The surface that this minibinder covered on SsrA-binding protein was a patch of strands and loops, with exposed hydrophobic side chains in the middle and charged ones around the rim. Every structure and every change in binding described here was predicted by computation, and none was observed in an experiment.

Target sequence: MSKKNKVQQKQSGTVVNNRRARRNYEVLDSVEAGLVLTGTEIKAIREGRVNLSDAYGKPEGGELWLMNMHIAQYSAGSSNNHEPTRPRKLLLHKDEIIRLSRQVSERGLTLVPMRLYIRRHRAKVELAVARGRKLYDKRRAMIDREREREALQAVRR

Starting binder sequence: GLLKKYEKLFKKYGQSMDSVLKEALAKAEETGKEDDWNDFDNFVEEIMEYKIRDKKKFKKFMKEFRKIR

Co-folded model of the target and the binder:
Amino acid sequence: MSKKNKVQQKQSGTVVNNRRARRNYEVLDSVEAGLVLTGTEIKAIREGRVNLSDAYGKPEGGELWLMNMHIAQYSAGSSNNHEPTRPRKLLLHKDEIIRLSRQVSERGLTLVPMRLYIRRHRAKVELAVARGRKLYDKRRAMIDREREREALQAVRR
Amino acid sequence: GLLKKYEKLFKKYGQSMDSVLKEALAKAEETGKEDDWNDFDNFVEEIMEYKIRDKKKFKKFMKEFRKIR
């Protein structure tokens, strides 16, 4: 029996979604950014041992940094392990850094990682300029997604 | 040492080594471990690909970079 059945893996590559952010934020703009990670961090992410829930982008020193992303230490006895919550440099073109920094200097806007994925040993993140949702708006968004999912399932019979 | 050689190369291309690269180099020199050297090399390649947008210039930079060590 071969276990080459990739269809059951919803994202057959390594993809980490920030479910809390999708619930809590309205996305106004997004950009793909690179993320500087060590080999042990990439290995840990491939095992799903990463948490984006509290992560955010911070402009500092003319650069953008991803704060509060937790990557568990790779447990396989490596002496070269990483600090789980170290600040991590985001890679963007200079004009993108300037634009995003201006946007989040405005009241009520935050840089939020919506999704992290590994492509050819390179980490990429979908970085969003986002606004916090009110509780009432969060509930409506959840209801709308539930209704859409139910409608799709009804058609597929 | 190696830091001065790398800084000279970066300056030739109108760039400077940031703290991420300097820290990665210092760690690799301190530990001597292959994994730490690999991290440093990968950081340089990934960061400089964003900073040197001209592909031919980036490839030339990386060719010279690899010759240092």

At the start, the binder's third helix lay across target V36, L37, T38, L91 and L92, presenting F43, E46, I47 and Y50. Binder D39 hydrogen-bonded to the backbone of target G39, while binder E45 and E49 formed salt bridges with target R122. To one side, binder D18 paired with target K89, and binder V20 rested on target W65 and K89.

Each mutant was made from the baseline, meaning the best design up to that point, and compared with it. Changes always refer to binder residues.

## Mutant 1

In the F43->W + Y50->M mutant, predicted recognition of the target was far poorer. Both changes fell on the third helix, where F43 had covered target V36, L37 and T38. Binder Y50 had lain against target L91 and L92, hydrogen-bonding to K124 and the G34 backbone. Tryptophan is bulkier than phenylalanine, and methionine has neither ring nor hydroxyl. The mutant could not be placed reliably, and either change could have been responsible.

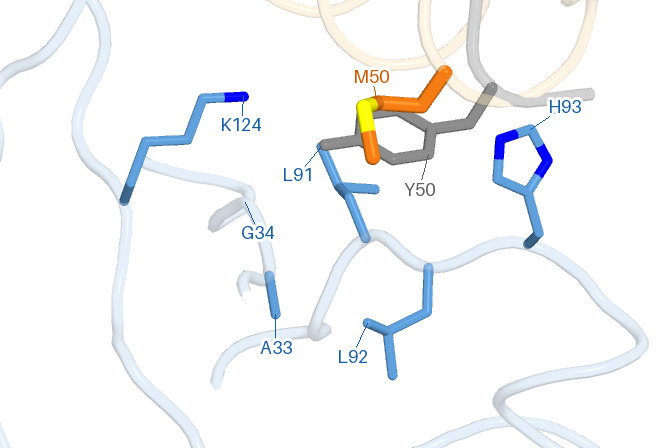
Y50->M near target G34, L91, L92 and K124, with the old side chain in gray, the new one in orange and target residues in blue. Throughout, dashed lines are the polar contacts of just the one model drawn; the description keeps to bonds found in a majority of the models.

## Mutant 2

If I had to sum up the prediction for V20->M + E45->Q + Y50->F, it would be "much worse". On the second helix, M20 traded target W65 for V36 while keeping K89. Neutral Q45 lost the salt bridge to target R122. F50 still met target L91 and L92, and also H93, but made neither of tyrosine's hydrogen bonds. Binder I47 and R53 also lost their packing on target L91 and H93, respectively, so no single cause stood out.

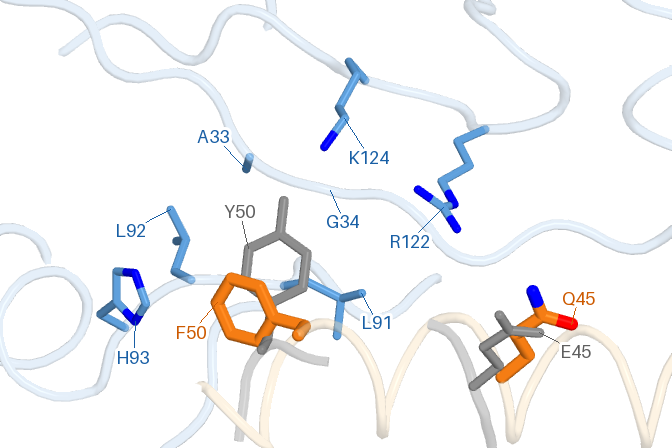
Y50->F and E45->Q with target G34, L91, L92, H93, R122 and K124.

## Mutant 3

Against the baseline, D39->A + E45->K + E46->F was predicted to be a far weaker binder. No dependable complex emerged. Alanine removed the side chain that had met target T38 and the G39 backbone, and lysine put a positive charge where glutamate had paired with target R122. Phenylalanine replaced a glutamate lying against target L91 and R122. The three effects could not be separated here.

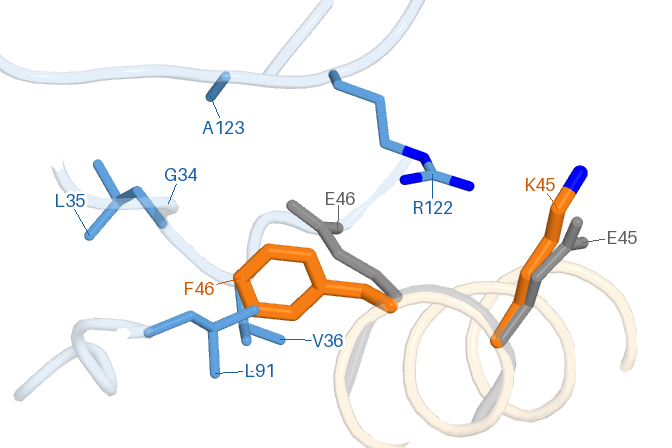
E46->F and E45->K, laid onto the earlier design's pose, near target G34, V36, L91 and R122.

## Mutant 4

With D35->S + D39->S, the binder's expected engagement with the target was severely impaired. Again its position was uncertain. Binder D35 had no lasting contact, so suspicion fell on D39. Serine is shorter and uncharged, and may not have reproduced the hydrogen bond to the backbone of target G39, although this change was not tested alone.

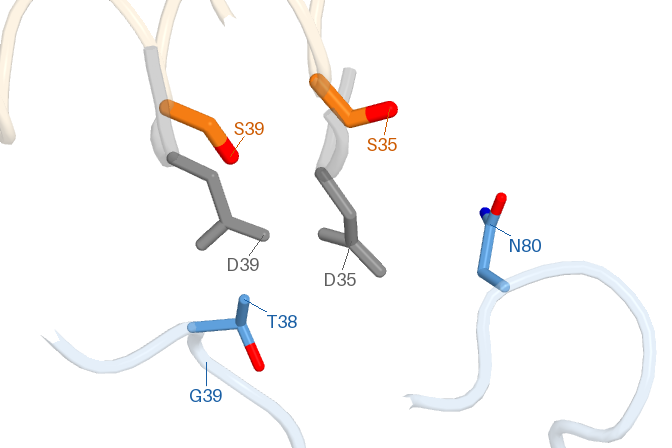
D39->S and D35->S with target T38, G39 and N80.

## Mutant 5

Y50->Q yielded a looser binder in the prediction. Glutamine kept contact with target L92 and hydrogen-bonded to its backbone, but gave up target G34, L91 and K124. Binder E46 and I47 also came away from target L91. A flexible amide apparently could not replace a broad ring that both covered the leucines and offered a hydroxyl.

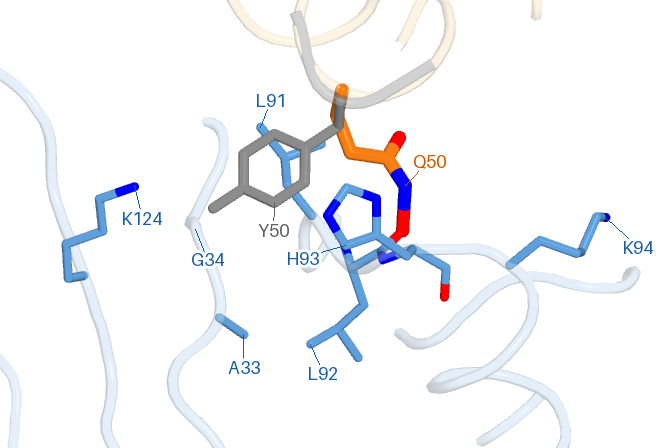
Y50->Q among target G34, L91, L92, H93 and K124.

## Mutant 6

Following D35->E + E45->R, predicted binding was reduced. Binder position 35 made no stable contact with either acid. At position 45, a salt bridge to target R122 gave way to two neighbouring positive charges, and binder E46 lost its packing on target L91. Repulsion between the arginines was the likeliest explanation.

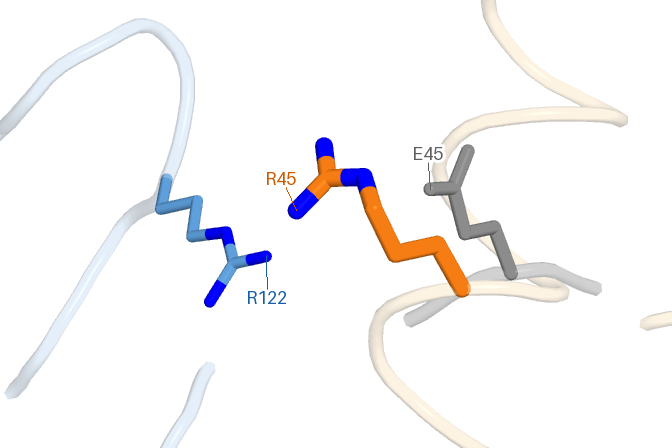
E45->R beside target R122.

## Mutant 7

In the I47->A mutant, modelled recognition of the target was much poorer. Isoleucine had reached from the third helix to target V36 and L91, and with alanine there was no trustworthy binding pose. Since alanine suits helices well, this single change pointed to lost hydrophobic packing: a methyl group was probably too small to fill the space.

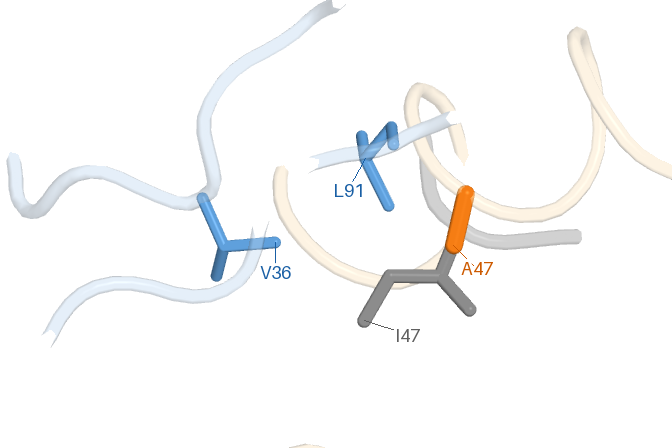
I47->A next to target V36 and L91.

## Mutant 8

In a word, the prediction for E46->F was "better". The ring kept glutamate's contacts with target L91 and R122 and added G34. Glycine has no side chain, so it can leave room for a flat ring, and phenylalanine probably suited the neighbouring leucine better than a carboxylate had. The gain came even though binder Y50 lost its hydrogen bond to target K124.

The same change had been part of mutant 3, whose loss now seemed attributable to its companions. F46 was carried forward in the new baseline.

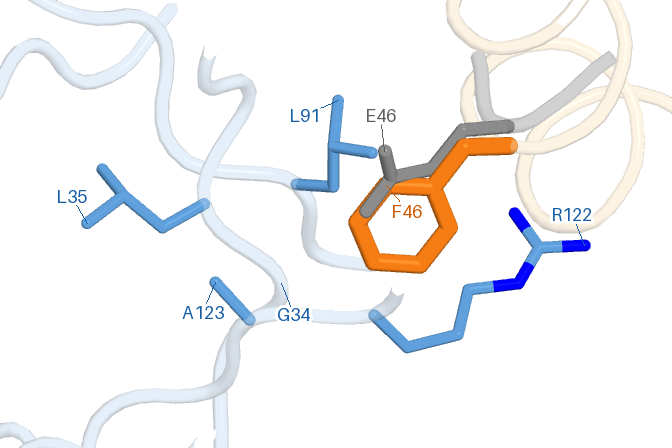
E46->F with target G34, L35, L91, R122 and A123.

## Mutant 9

Compared with the new baseline, N42->D was probably a much weaker binder, according to the model. An acid near target R122 might look attractive, but aspartate only grazed it, as asparagine had. Meanwhile, binder E49 lost its salt bridge to that arginine. The added charge on the third helix may have disturbed an existing pairing without supplying a new one.

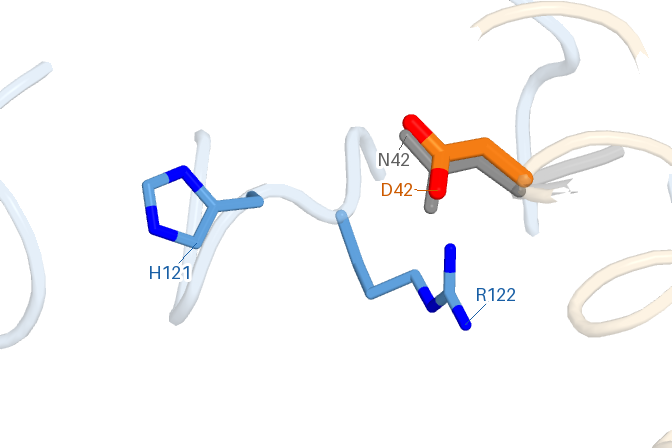
N42->D near target H121 and R122.

## Mutant 10

Once the binder took on K27->N, its predicted engagement was badly impaired. On the second helix, lysine had only brushed target N81, and asparagine made no persistent contact. Binder K51 also lost a salt bridge that it made with target E63 in the baseline. These differences hardly explained so large a drop, though asparagine's low helix propensity may have contributed.

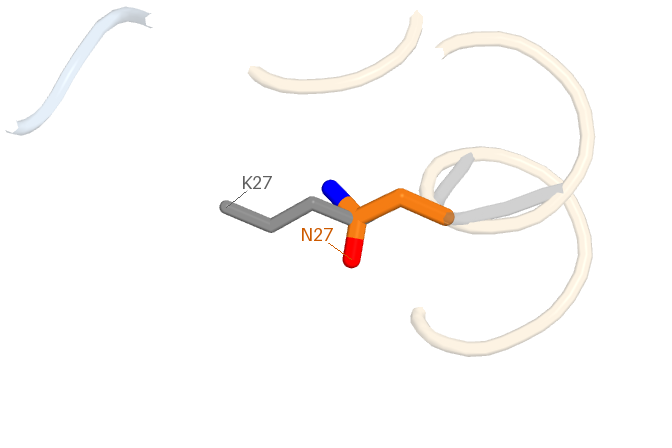
K27->N, with the old binder laid onto the new pose and no target residue near enough to be drawn.

## Mutant 11

K33->R + I47->T + Y50->R gave a far looser predicted binder. No convincing docked arrangement was found. Binder K33, in a loop, had hydrogen-bonded to target S79. Threonine put a smaller, polar group where I47 had met target V36 and L91, and arginine replaced the ring over target L91 and L92 with a charge. Losses at these two positions fitted mutants 5 and 7, but their shares were unknown.

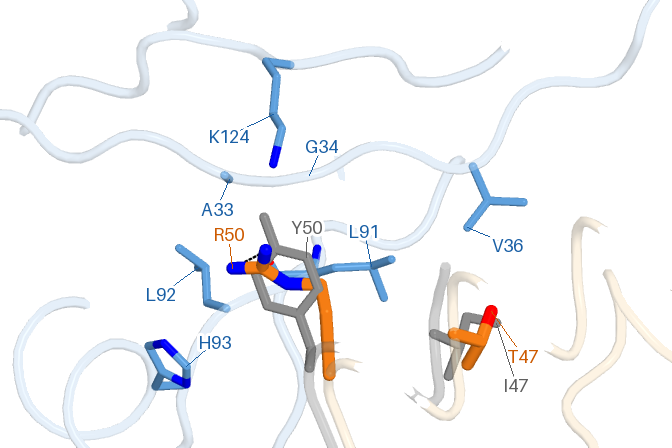
Y50->R and I47->T near target G34, V36, L91 and L92.

## Mutant 12

After E30->K + K33->E + K51->E, computed binding was enhanced. Position 30, on the second helix, made no regular contact before or after. E33 gave up the hydrogen bond to target S79 and only skimmed N80. E51 lost lysine's salt bridge with target E63, but also ended its unfavourable proximity to target K89.

Relief of that repulsion, or a better charge balance within the binder, may have helped, but no change could be credited individually. All three entered the baseline.

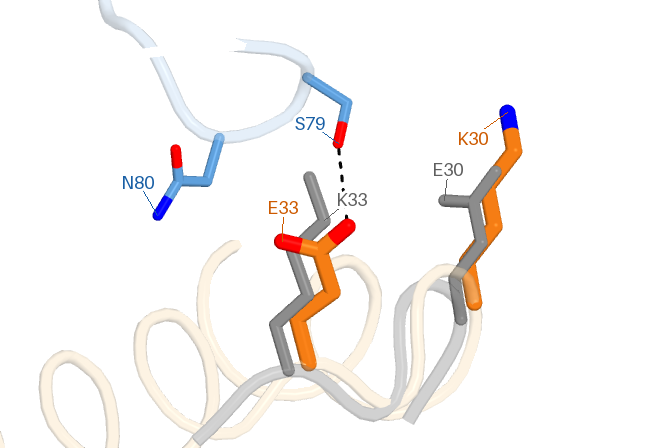
K33->E and E30->K with target S79 and N80.

## Mutant 13

In the E34->K + F58->H mutant, predicted recognition was better. Position 34 lay on the binder's third helix and position 58 on its fourth, and neither had sustained contact with the target before or after. The contacts therefore offered no explanation, and any effect through the binder's fold or charge remained a guess. Both changes joined the baseline.

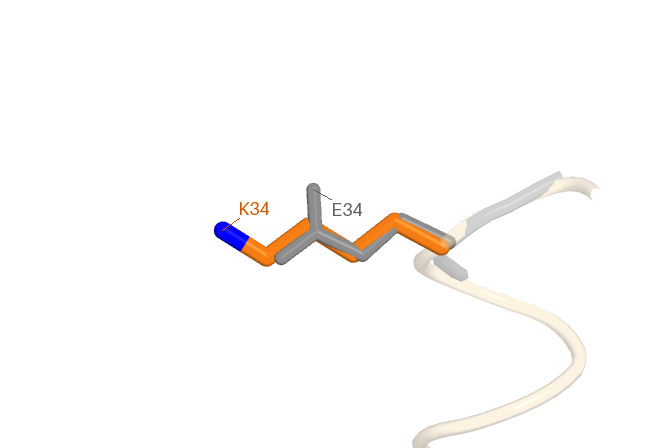
E34->K, with no target residue close enough to be shown.

## Mutant 14

My summary of the prediction for N42->I + F46->A would be "far worse". Isoleucine gained only a glancing contact with target L37. Alanine lost the ring's packing on target G34 and R122 and scarcely reached L91. Binder Y50 regained its hydrogen bond to target K124, and binder D18 no longer sat near the like charge of target E63, but neither compensated. Removing the ring was the more plausible cause, though it was not isolated.

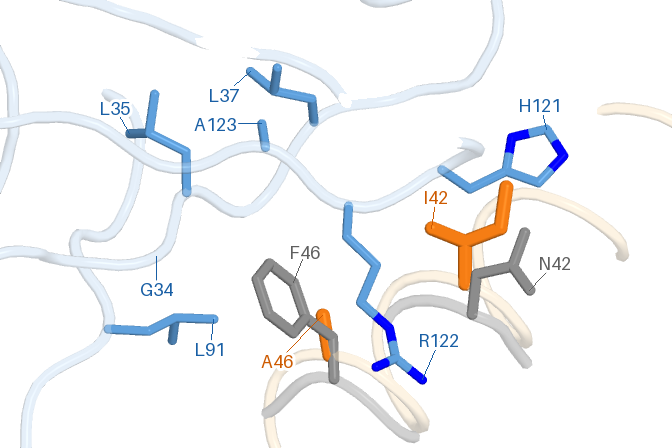
F46->A and N42->I near target G34, L37, L91 and R122.

## Mutant 15

Relative to the baseline, S19->E + E45->L was expected to bind far more weakly. On the second helix, serine's faint contact with target W65 disappeared. Binder E45 by now only brushed target R122, and leucine did the same, so no established salt bridge was broken. Leucine may have removed some longer-range attraction, but the contacts did not account for the size of the loss.

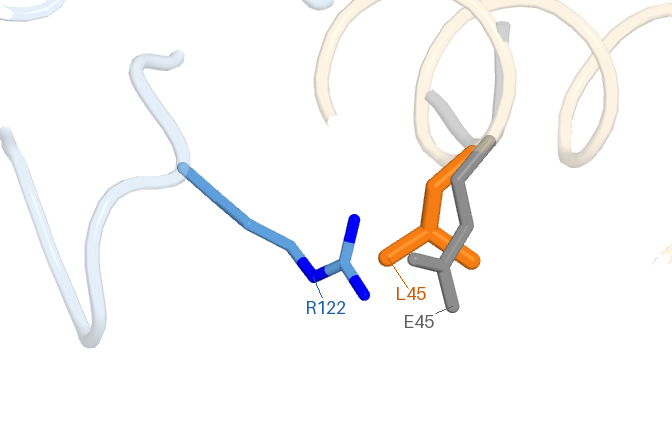
E45->L beside target R122.

## Mutant 16

With E45->N + Y50->Q, modelled engagement was greatly impaired. Asparagine remained on the fringe of target R122. Glutamine hydrogen-bonded to target H93 and the L92 backbone, but lost tyrosine's packing on both leucines and its bond to the target G34 backbone. Binder D18 again moved clear of target E63. As in mutant 5, new polar contacts seemed a poor exchange for the ring, and losing the acid at 45 may have added to the cost.

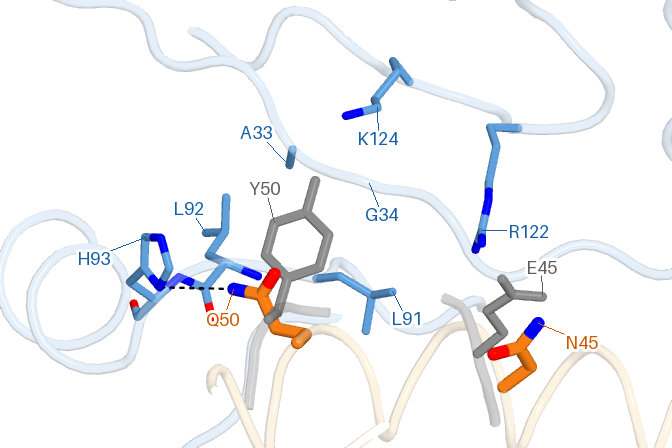
Y50->Q and E45->N with target G34, L91, L92, H93 and R122.

## Mutant 17

F46->M produced a binder predicted to hold the target more loosely. Methionine kept target R122 and reached V36, but left G34 and L91. Binder Y50 recovered its bond to target K124, once more without a net benefit. Hydrophobicity alone thus seemed insufficient: phenylalanine's flat shape probably fitted this spot better than a flexible chain.

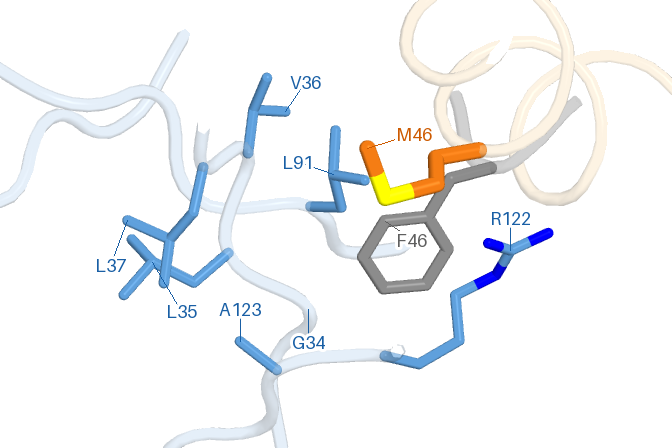
F46->M among target G34, V36, L91 and R122.

## Mutant 18

Following E33->D + R53->K, predicted binding was essentially unaltered. Both were conservative changes in binder loops. Aspartate lost the slight touch on target N80, while lysine kept arginine's packing on target H93 but not its salt bridge with D95. These rim contacts appeared to matter little, perhaps because water competes for exposed charges. The baseline stayed as it was.

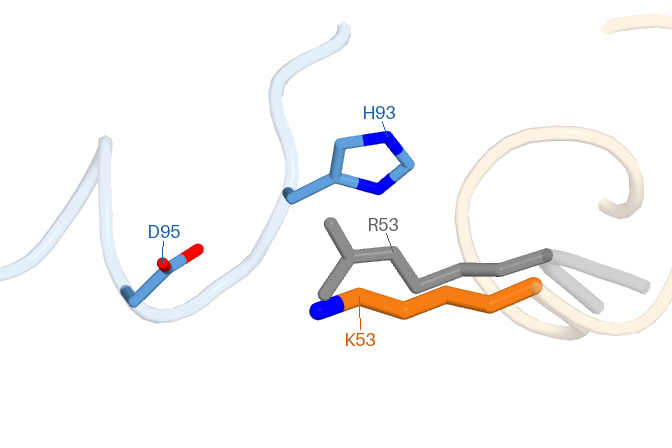
R53->K with target H93 and D95.

## The resulting design

The best design was mutant 13, which combined E30->K + K33->E + E34->K + E46->F + K51->E + F58->H. It was predicted to bind far better than the starting design, and its interface was modelled with confidence.

Final binder sequence: GLLKKYEKLFKKYGQSMDSVLKEALAKAEKTGEKDDWNDFDNFVEFIMEYEIRDKKKHKKFMKEFRKIR

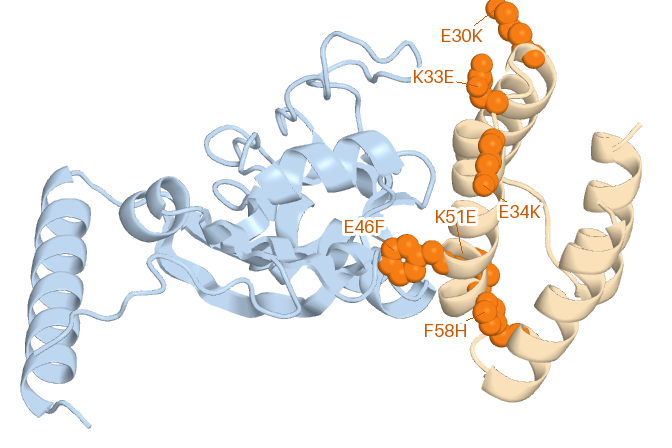
The whole final complex, with the target in pale blue, the binder in pale orange and the side chains that differ from the start as orange spheres.

## What the target wanted

The predictions favored a helix with large hydrophobic side chains along one face. The clearest evidence came from single changes in the binder: phenylalanine at 46 against target G34, L91 and R122, isoleucine at 47 against target V36 and L91, and tyrosine at 50 over target L91 and L92, hydrogen-bonded to the G34 backbone. Binder F43 on target V36, L37 and T38, and binder V20 on target W65 and K89, completed the packing, although each was altered only alongside other changes.

Around this core, the favored designs kept binder D39 at the target G39 backbone, binder E49 paired with target R122 and binder D18 paired with target K89. They also retained E45, whose replacements all came in combinations, and either basic residue seemed acceptable at binder position 53.

The predictions argued against shrinking the core side chains, trading their rings for flexible or polar groups, and placing a positive charge beside target R122. They also disfavored aspartate at binder position 42 and asparagine at 27, so a position with little direct contact was not necessarily free to change.